Scientist: The target is the U-box domain of Arabidopsis thaliana U-box domain-containing protein 18: LKVEDLLCPISLEIMTDPVVIETGHTYDRSSITKWFGSGNITCPITGKILTSTELVDNVSVRQVIRKHCKTNGIV

The starting binder is an antibody Fv: VH: EVQLVESGAEVKKPGSSVKVSCKASGYNFIMSAIHWVRQAPGQGLEWMGGILPLFDDTYYAQKFQGRVTITADESTSTAYMELSSLRSEDTAVYYCARFRYLSPDGRDVWGQGTTVTVSS VL: QSALTQPASVSGSLGQSVTISCTGTSSDFGRNTFISWYQQHPGKAPNLMIYETIRASGVSNRFSGSKSGNTASLTISGLQAEDEADYYCSSRSVDRIIVFGGGTKLTVL

Folding the sequences together gives this model.
Amino acid sequence: LKVEDLLCPISLEIMTDPVVIETGHTYDRSSITKWFGSGNITCPITGKILTSTELVDNVSVRQVIRKHCKTNGIV
Amino acid sequence: EVQLVESGAEVKKPGSSVKVSCKASGYNFIMSAIHWVRQAPGQGLEWMGGILPLFDDTYYAQKFQGRVTITADESTSTAYMELSSLRSEDTAVYYCARFRYLSPDGRDVWGQGTTVTVSS
Amino acid sequence: QSALTQPASVSGSLGQSVTISCTGTSSDFGRNTFISWYQQHPGKAPNLMIYETIRASGVSNRFSGSKSGNTASLTISGLQAEDEADYYCSSRSVDRIIVFGGGTKLTVL
């Protein structure tokens, strides 16, 4: 398990709402929404132009993050 | 409001160590990384490393090759940067910072800077 | 990690536009990296102005950023006296390494 896998590539902060985009990459919902909202219809880390901005929950990453937060008394 | 408050200025001799503190308030300390950036007089910014307290996870710029140790004390919401084997070239202002780019709660926050002077 | 290259200084007259360049390697500008611009006034901590091409909240629309190939550019239009400052680009990667450019001193004539 690498810490980097739990961080949003855009913000480098722990994701609170991890979502997957068309390319299969995971971001925090708030950060990727701002990225798209500024007119960037691209995958931030690859630059690929997207055909959809649909977001899908990344349940696995969310569960790992929640487990570490509960271990440290954080919801 | 988010604040980072650093310890006071230091005057050190070559070969010694310095430990700068950065007390955080206004956010959940363990959930967000603290970075250290220095700036020598008249020079540019130089990133030294950072810590993500939730995982006690540290990462360092290669240049500082084991001379820097970054730690965090969750009970006091304080991060520390210790630089050892000081040389005159280490004279600089040392900042702690929290980077929040496109996060919902907004803006980078920087400490006020700690001047460290290394002289014989 | 290589330093990003910026001109040491640029100047422009009030009301004019200036562009500050930032050039790095393909690893500084490649996949898994993000470019930022900071403004620093004397005696103050740096202030984030641009993340990639997106202005930070509260930053005047006179500031704009662009990126092409291994070069990023900060353009400041309608120069004002308070724009006189040092400007830094930085590159950050998903592996959490951060590199700053050498800085550019902007003088407003």

Where do they meet?

Colleague: VH covers a hydrophobic patch around target Ile14, while VH Arg100 forms a salt bridge with target Glu13. VL lies over target Pro9, Ile10, Leu12, Trp35 and Pro44. Numbering is sequential along each chain, and residues without a VH or VL label are the target's. All structures and outcomes here are computed, and none is confirmed by experiment.

Scientist: Call the best design so far the template. How does VH L102F with VL R92I rank against it?

Colleague: About level in predicted binding, so the template stays. VH Phe102 keeps the leucine's contacts with Ile10 and Ser31 and adds Lys34 and Trp35, but loses a backbone hydrogen bond to Ser31. VL Ile92 touches Leu12 as the arginine does. Gains and losses may cancel.

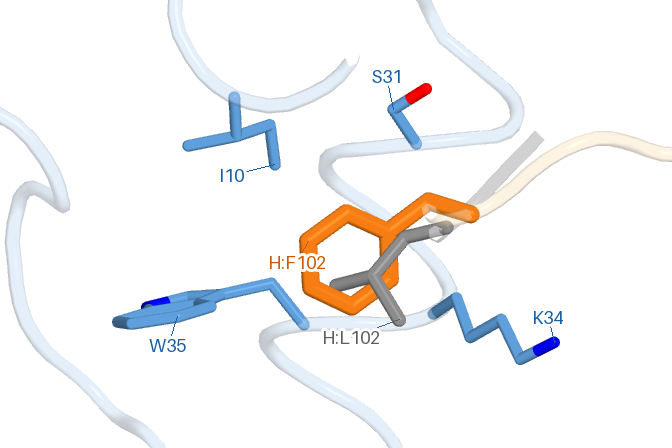
VH L102F beside Ile10, Ser31, Lys34 and Trp35, with the old side chain gray, the new one orange and target residues blue. The close-ups each come from a single predicted structure, whose polar contacts are dashed; some don't hold up in repeat predictions, and the text doesn't count them.

Scientist: Does the mutant with VH F55I and VL R96Y lose affinity?

Colleague: Yes, predicted affinity falls sharply. VH Phe55 spans Val3, Leu6, Ile14 and His68, whereas isoleucine reaches only Val3 and Leu6. VL Tyr96 hydrogen-bonds to the Leu7 backbone but gives up the arginine's salt bridge with Glu4. Either loss could matter.

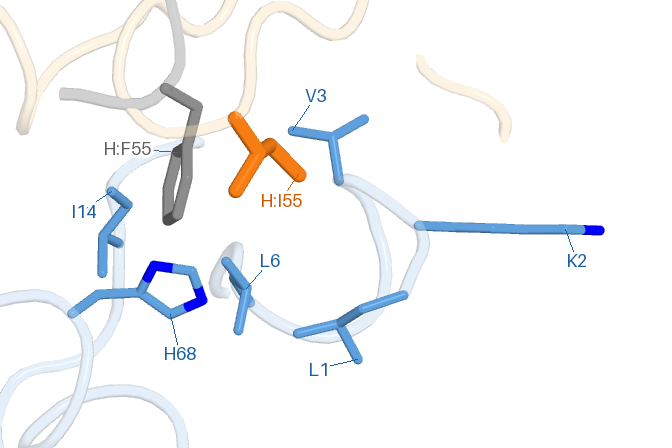
VH F55I with target Val3, Leu6, Ile14 and His68.

Scientist: How does VH F55Y with VL D95G bind compared with the template?

Colleague: More weakly, as modelled. The tyrosine keeps Val3, Leu6 and His68 but loses Ile14, perhaps because its hydroxyl suits that hydrophobic patch poorly. VL position 95 makes no steady contact with either residue in place, though this pair cannot separate the effects.

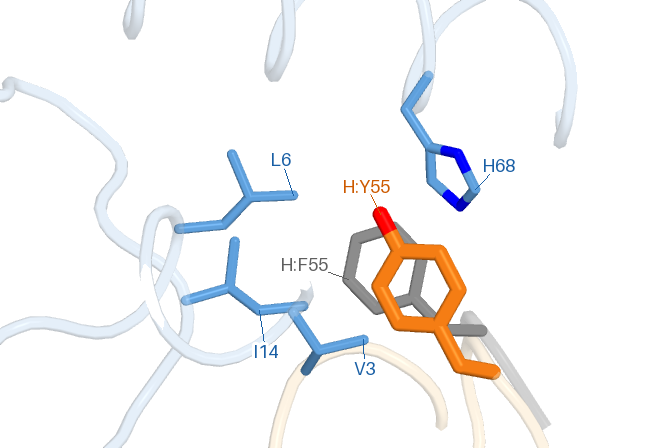
VH F55Y with target Val3, Leu6, Ile14 and His68.

Scientist: What's the verdict on VH L102Y with VH P104E?

Colleague: Unfavorable: much weaker predicted binding. The tyrosine adds Lys34 and Trp35 but loses the backbone bond to Ser31, and the glutamate abandons the proline's contact with Ser30. The Glu13 salt bridge also goes. Added bulk and charge together may unsettle CDR-H3.

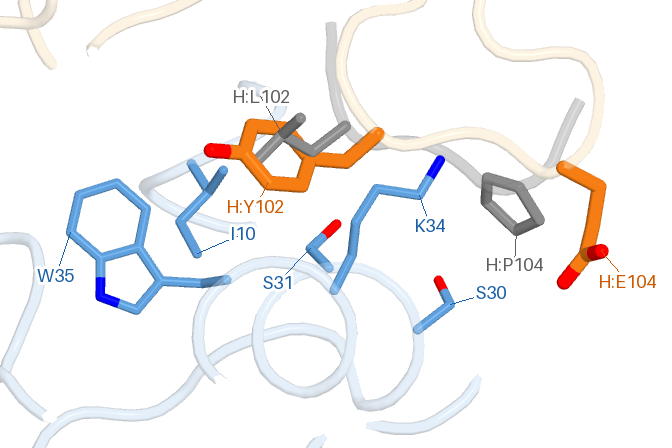
VH L102Y and P104E with target Ile10, Ser30, Ser31, Lys34 and Trp35.

Scientist: Where does VL T33N with VL E52M rank?

Colleague: Above the template in predicted binding, so both mutations carry forward. VL Glu52 touches only Trp35, while methionine also reaches Ile10 and Pro44, a nonpolar cluster that plausibly prefers an uncharged partner. VL Thr33 has no steady contact, but asparagine meets Trp35 and its backbone hydrogen-bonds to that of Pro44. Either mutation could drive the gain.

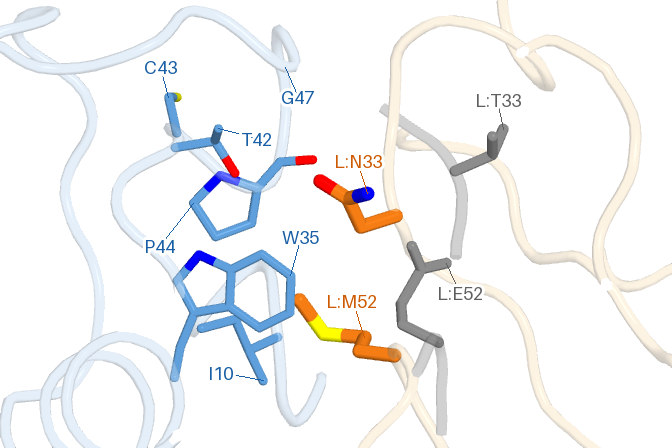
VL E52M and T33N with target Ile10, Trp35 and Pro44.

Scientist: Does VH L52I cost affinity?

Colleague: No, it gains predicted affinity and becomes the template. The leucine rests against Leu7; isoleucine touches Ile14 as well. Branching nearer the backbone seems to fit this patch better. The backbones of VH Ala33 and VH Leu102 also gain hydrogen bonds to Glu13 and Ser31, respectively.

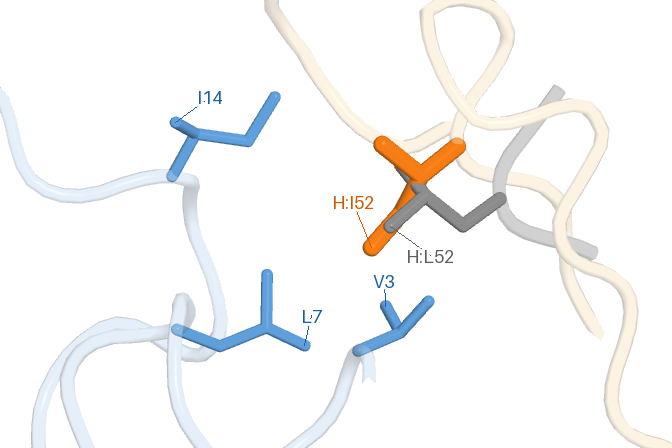
VH L52I with target Val3, Leu7 and Ile14.

Scientist: Describe how VL F29I with VL D95G binds.

Colleague: It is predicted to bind more tightly, and both mutations join the template. Neither position steadily touches the target before or after. VL Asn33 gains packing against Pro44, so a change in loop shape is possible, but the contacts don't really explain the result.

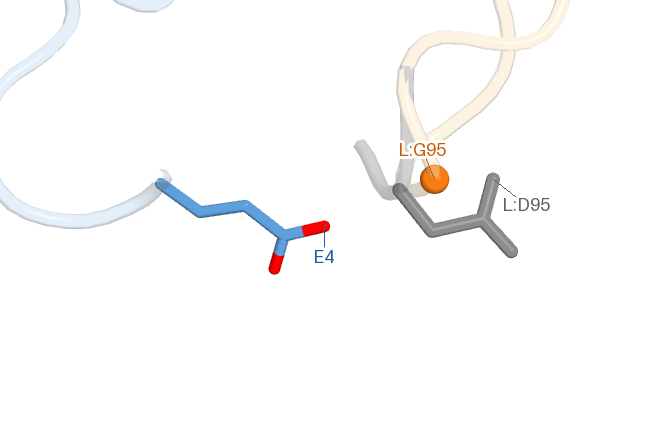
VL D95G with target Glu4.

Scientist: What's the binding verdict on VH Y101F?

Colleague: Indifferent: no real predicted change, so the tyrosine stays. Either ring lies against Ser11, suggesting that the hydroxyl contributes little.

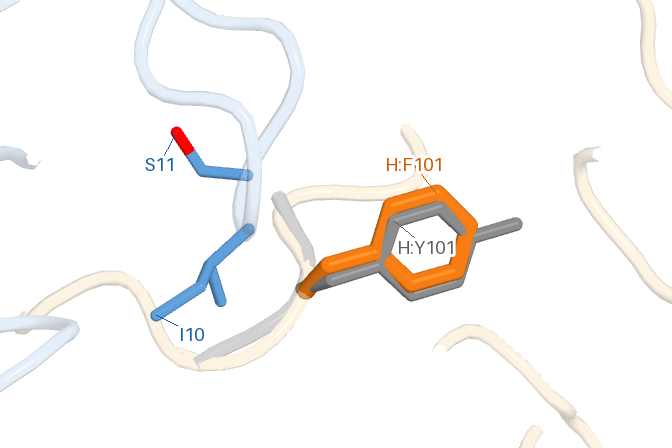
VH Y101F with target Ile10 and Ser11.

Scientist: How should VH M31F with VH I52L be ranked?

Colleague: Below the template, by prediction. VH Phe31 keeps the methionine's partners, Ile14, Cys69 and Ile74, although neighboring VH Ile30 loses Ile74. VH Leu52 holds Ile14 but lets go of Leu7. That reversal undoes an earlier gain, so the phenylalanine's share is unclear.

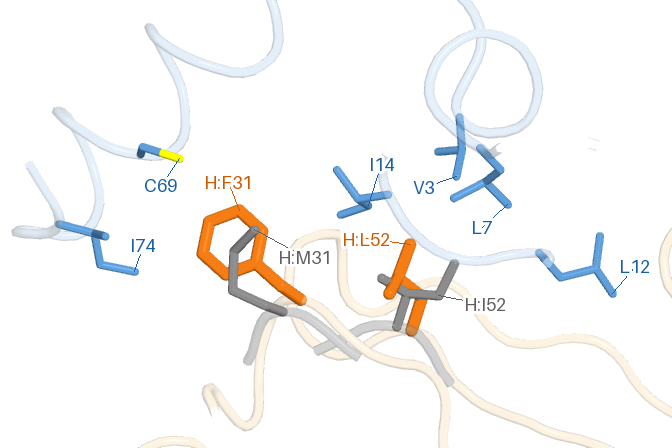
VH M31F and I52L with target Leu7, Ile14, Cys69 and Ile74.

Scientist: Does the VL Y51M mutant lose affinity?

Colleague: Yes, a slight loss is predicted. This framework tyrosine rests on Ile10 and hydrogen-bonds to its backbone. Methionine, lacking both ring and hydroxyl, merely grazes Lys34, which may account for the cost. The Glu13 salt bridge disappears too.

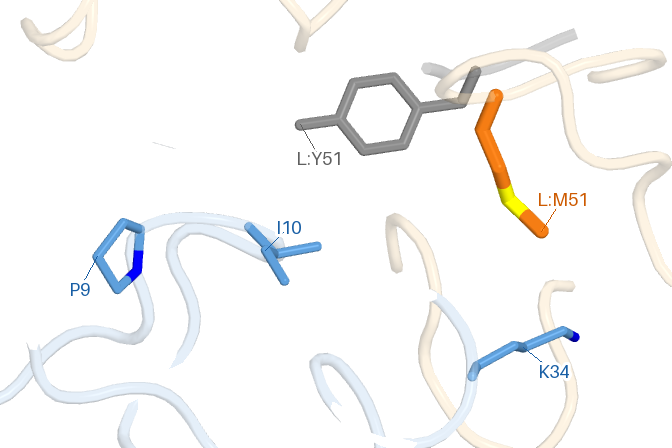
VL Y51M with target Pro9, Ile10 and Lys34.

Scientist: How does VL Y51I with VL I54V compare with the template?

Colleague: It binds more weakly in the prediction. VL Ile51 has no steady contact, while VL Val54 keeps the isoleucine's partners, Trp35 and Ser38. Losing the tyrosine's hold on Ile10 probably contributes, though the smaller valine may too.

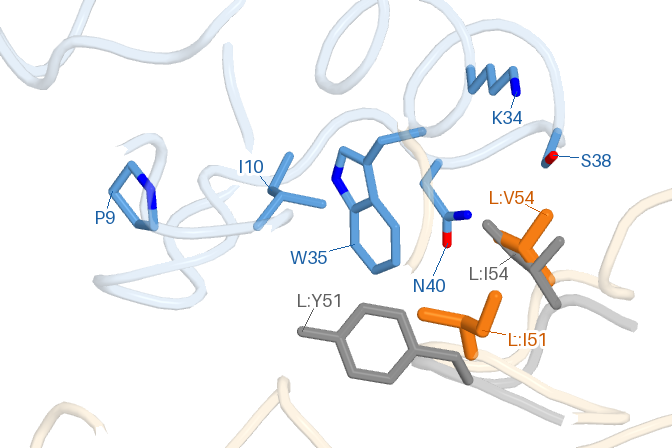
VL I54V and Y51I with target Ile10, Trp35 and Ser38.

Scientist: What's the verdict on VH A33N with VL F34I?

Colleague: Unfavorable: modelled binding is far weaker. VL Phe34 bridges Pro9, Ile10, Pro44 and Ile45; isoleucine reaches only Pro9 and Leu12, and VL Asn33 loses its bond to Pro44. VH Asn33 keeps the Glu13 bond and adds one to the Leu12 backbone. The broken bridge between target loops is a plausible cause, but it isn't isolated here.

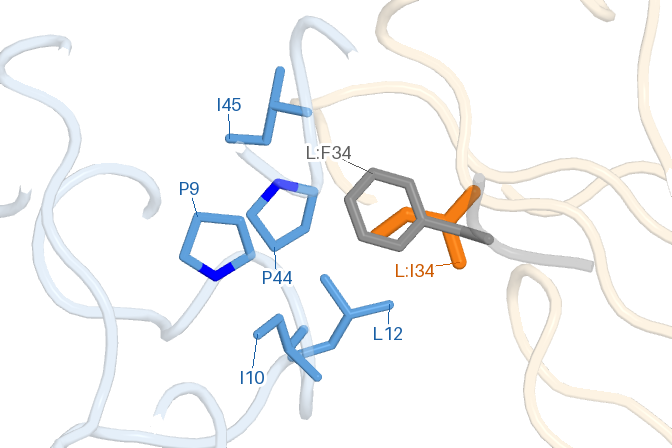
VL F34I with target Pro9, Ile10, Leu12, Pro44 and Ile45.

Scientist: Where does VH M31F with VL M52E rank?

Colleague: Far below the template in predicted binding. Glutamate at VL 52 keeps Trp35 but loses Ile10 and Pro44, consistent with that cluster preferring a nonpolar side chain. VH Phe31 trades Ile74 for Thr16, so both mutations may contribute.

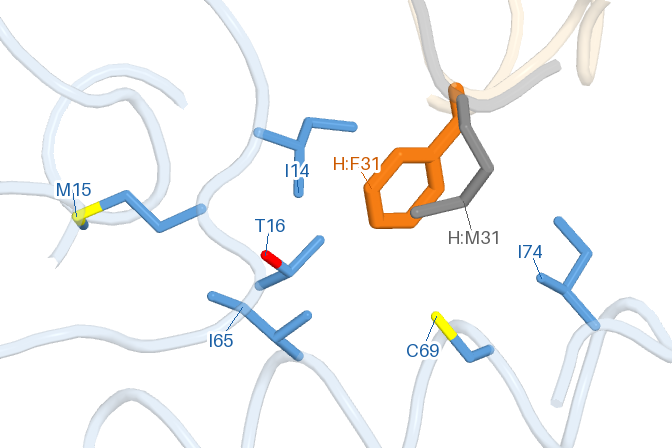
VH M31F with target Ile14, Thr16, Cys69 and Ile74.

Scientist: Does VH M31F with VL I54T lose affinity?

Colleague: Yes, the computed loss is large. Here VH Phe31 loses Ile14. VL Thr54 hydrogen-bonds to Ser38 but gives up the isoleucine's packing against Trp35 and Ser38. A polar bond may be poor compensation for hydrophobic contact with a tryptophan.

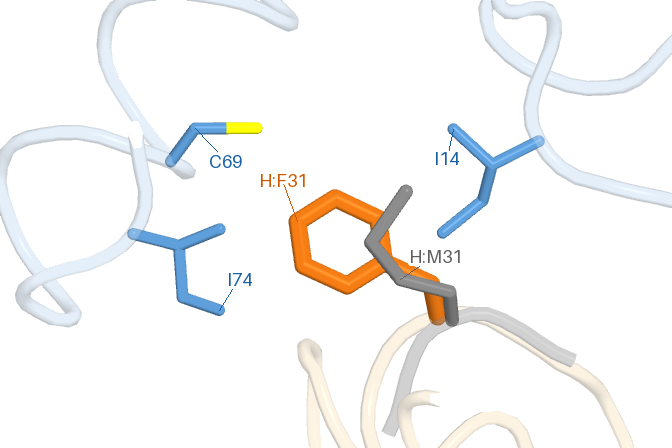
VH M31F with target Ile14, Cys69 and Ile74.

Scientist: Describe how VL F34L binds relative to the template.

Colleague: More weakly, as predicted. Leucine only brushes Pro9 and Ile10 and misses Pro44 and Ile45 altogether. This single mutation suggests that hydrophobicity alone is not enough, and that the broad phenylalanine ring is what spans both loops.

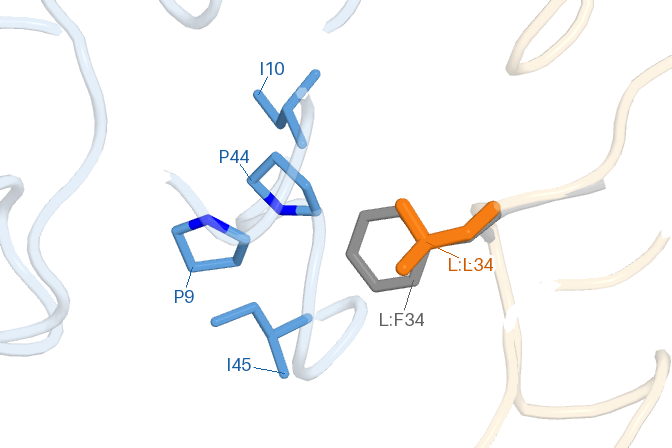
VL F34L with target Pro9, Ile10, Pro44 and Ile45.

Scientist: What's the verdict on VH Y101I with VH P104T?

Colleague: Indifferent: predicted binding hardly moves, and the template stays. The isoleucine keeps Ser11 and adds Ile10, while threonine replaces the proline's packing against Ser30 with glancing contacts to Ser30 and Lys34. The Glu13 salt bridge is lost here too, so its loss alone seems a poor explanation for earlier setbacks.

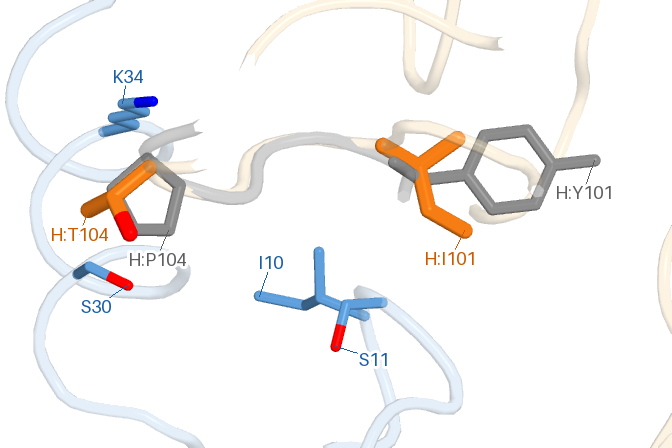
VH Y101I and P104T with target Ile10, Ser11, Ser30 and Lys34.

Scientist: How should VH P104S be ranked?

Colleague: About level in the prediction, so it isn't adopted. Serine only skims Ser30 and Lys34, while the VH Ser103 backbone gains a bond to Lys34. The proline's contact with Ser30 appears replaceable.

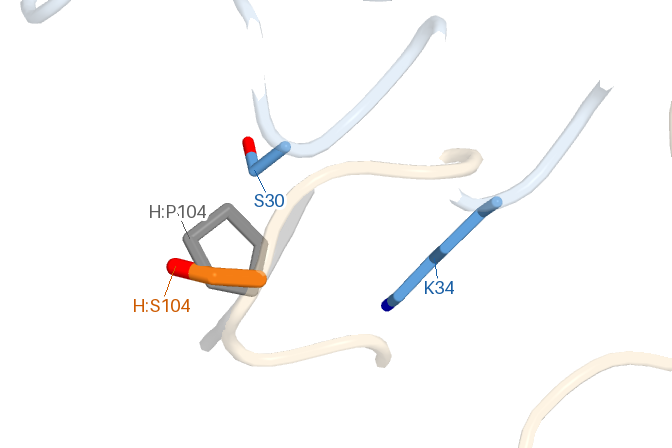
VH P104S with target Ser30 and Lys34.

Scientist: Does VH S32K with VH S103L lose affinity?

Colleague: No, predicted affinity is roughly preserved, and the template is unchanged. Lysine lies against Glu13 in place of the serine's hydrogen bond, and VH Arg98 takes over the salt bridge from VH Arg100, possibly compensating. VH position 103 goes from faint contacts to no steady one.

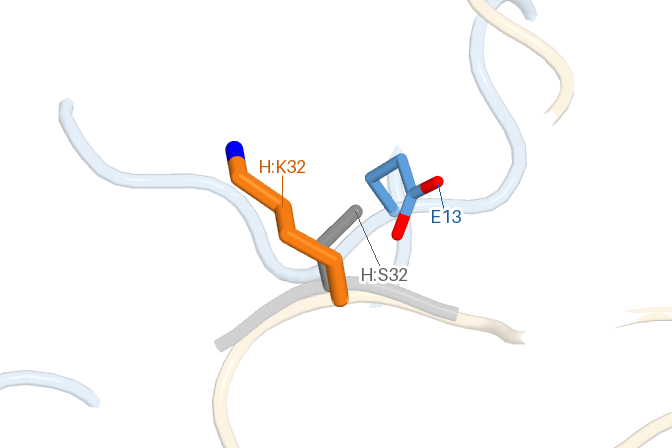
VH S32K with target Glu13.

Scientist: How does VH D57I with VL I54T bind?

Colleague: Far more weakly than the template, as modelled. VH Asp57 sits against Val3, which isoleucine scarcely reaches. VL Thr54 again bonds to Ser38 and loses Trp35. Both mutants carrying this threonine fall steeply, which casts suspicion on it, although it never appears alone.

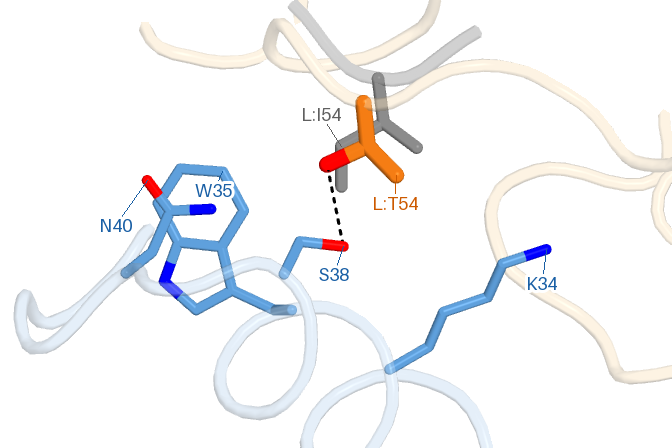
VL I54T with target Lys34, Trp35, Ser38 and Asn40.

Scientist: Which design is best overall?

Colleague: The one carrying VH L52I with VL F29I, T33N, E52M and D95G. Its predicted binding is far better than the start's, and its interface is modelled with confidence.

Its sequence is: VH: EVQLVESGAEVKKPGSSVKVSCKASGYNFIMSAIHWVRQAPGQGLEWMGGIIPLFDDTYYAQKFQGRVTITADESTSTAYMELSSLRSEDTAVYYCARFRYLSPDGRDVWGQGTTVTVSS VL: QSALTQPASVSGSLGQSVTISCTGTSSDIGRNNFISWYQQHPGKAPNLMIYMTIRASGVSNRFSGSKSGNTASLTISGLQAEDEADYYCSSRSVGRIIVFGGGTKLTVL

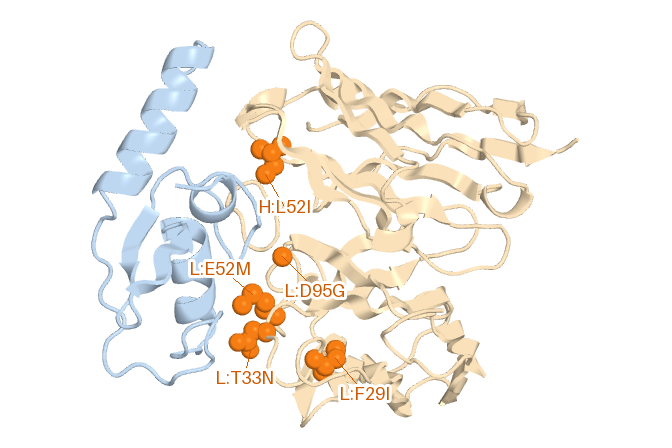
The final complex, with the target pale blue, the binder pale orange and side chains that differ from the start as orange spheres.

Scientist: What does this target want from a binder?

Colleague: The predictions favor well-fitted nonpolar side chains on two patches. Around target Ile10, Trp35 and Pro44, they favor phenylalanine at VL 34 and, more mildly, a hydrogen-bonding tyrosine at VL 51. Paired mutations also support VL Met52, VL Asn33 and VL Ile54. Around target Leu7 and Ile14, they favor isoleucine over leucine at VH 52, with paired evidence for keeping VH Phe55, VH Met31 and the salt bridge from VL Arg96 to Glu4. VL Ile29 and VL Gly95 help as a pair without steady contact.

VH 101 tolerates other hydrophobic residues, and VH 104 small polar ones. The predictions argue against aliphatic replacements for the rings at VL 34, VL 51 and VH 55, against glutamate at VL 52 or threonine at VL 54 beside Trp35, and against combining VH Tyr102 with VH Glu104.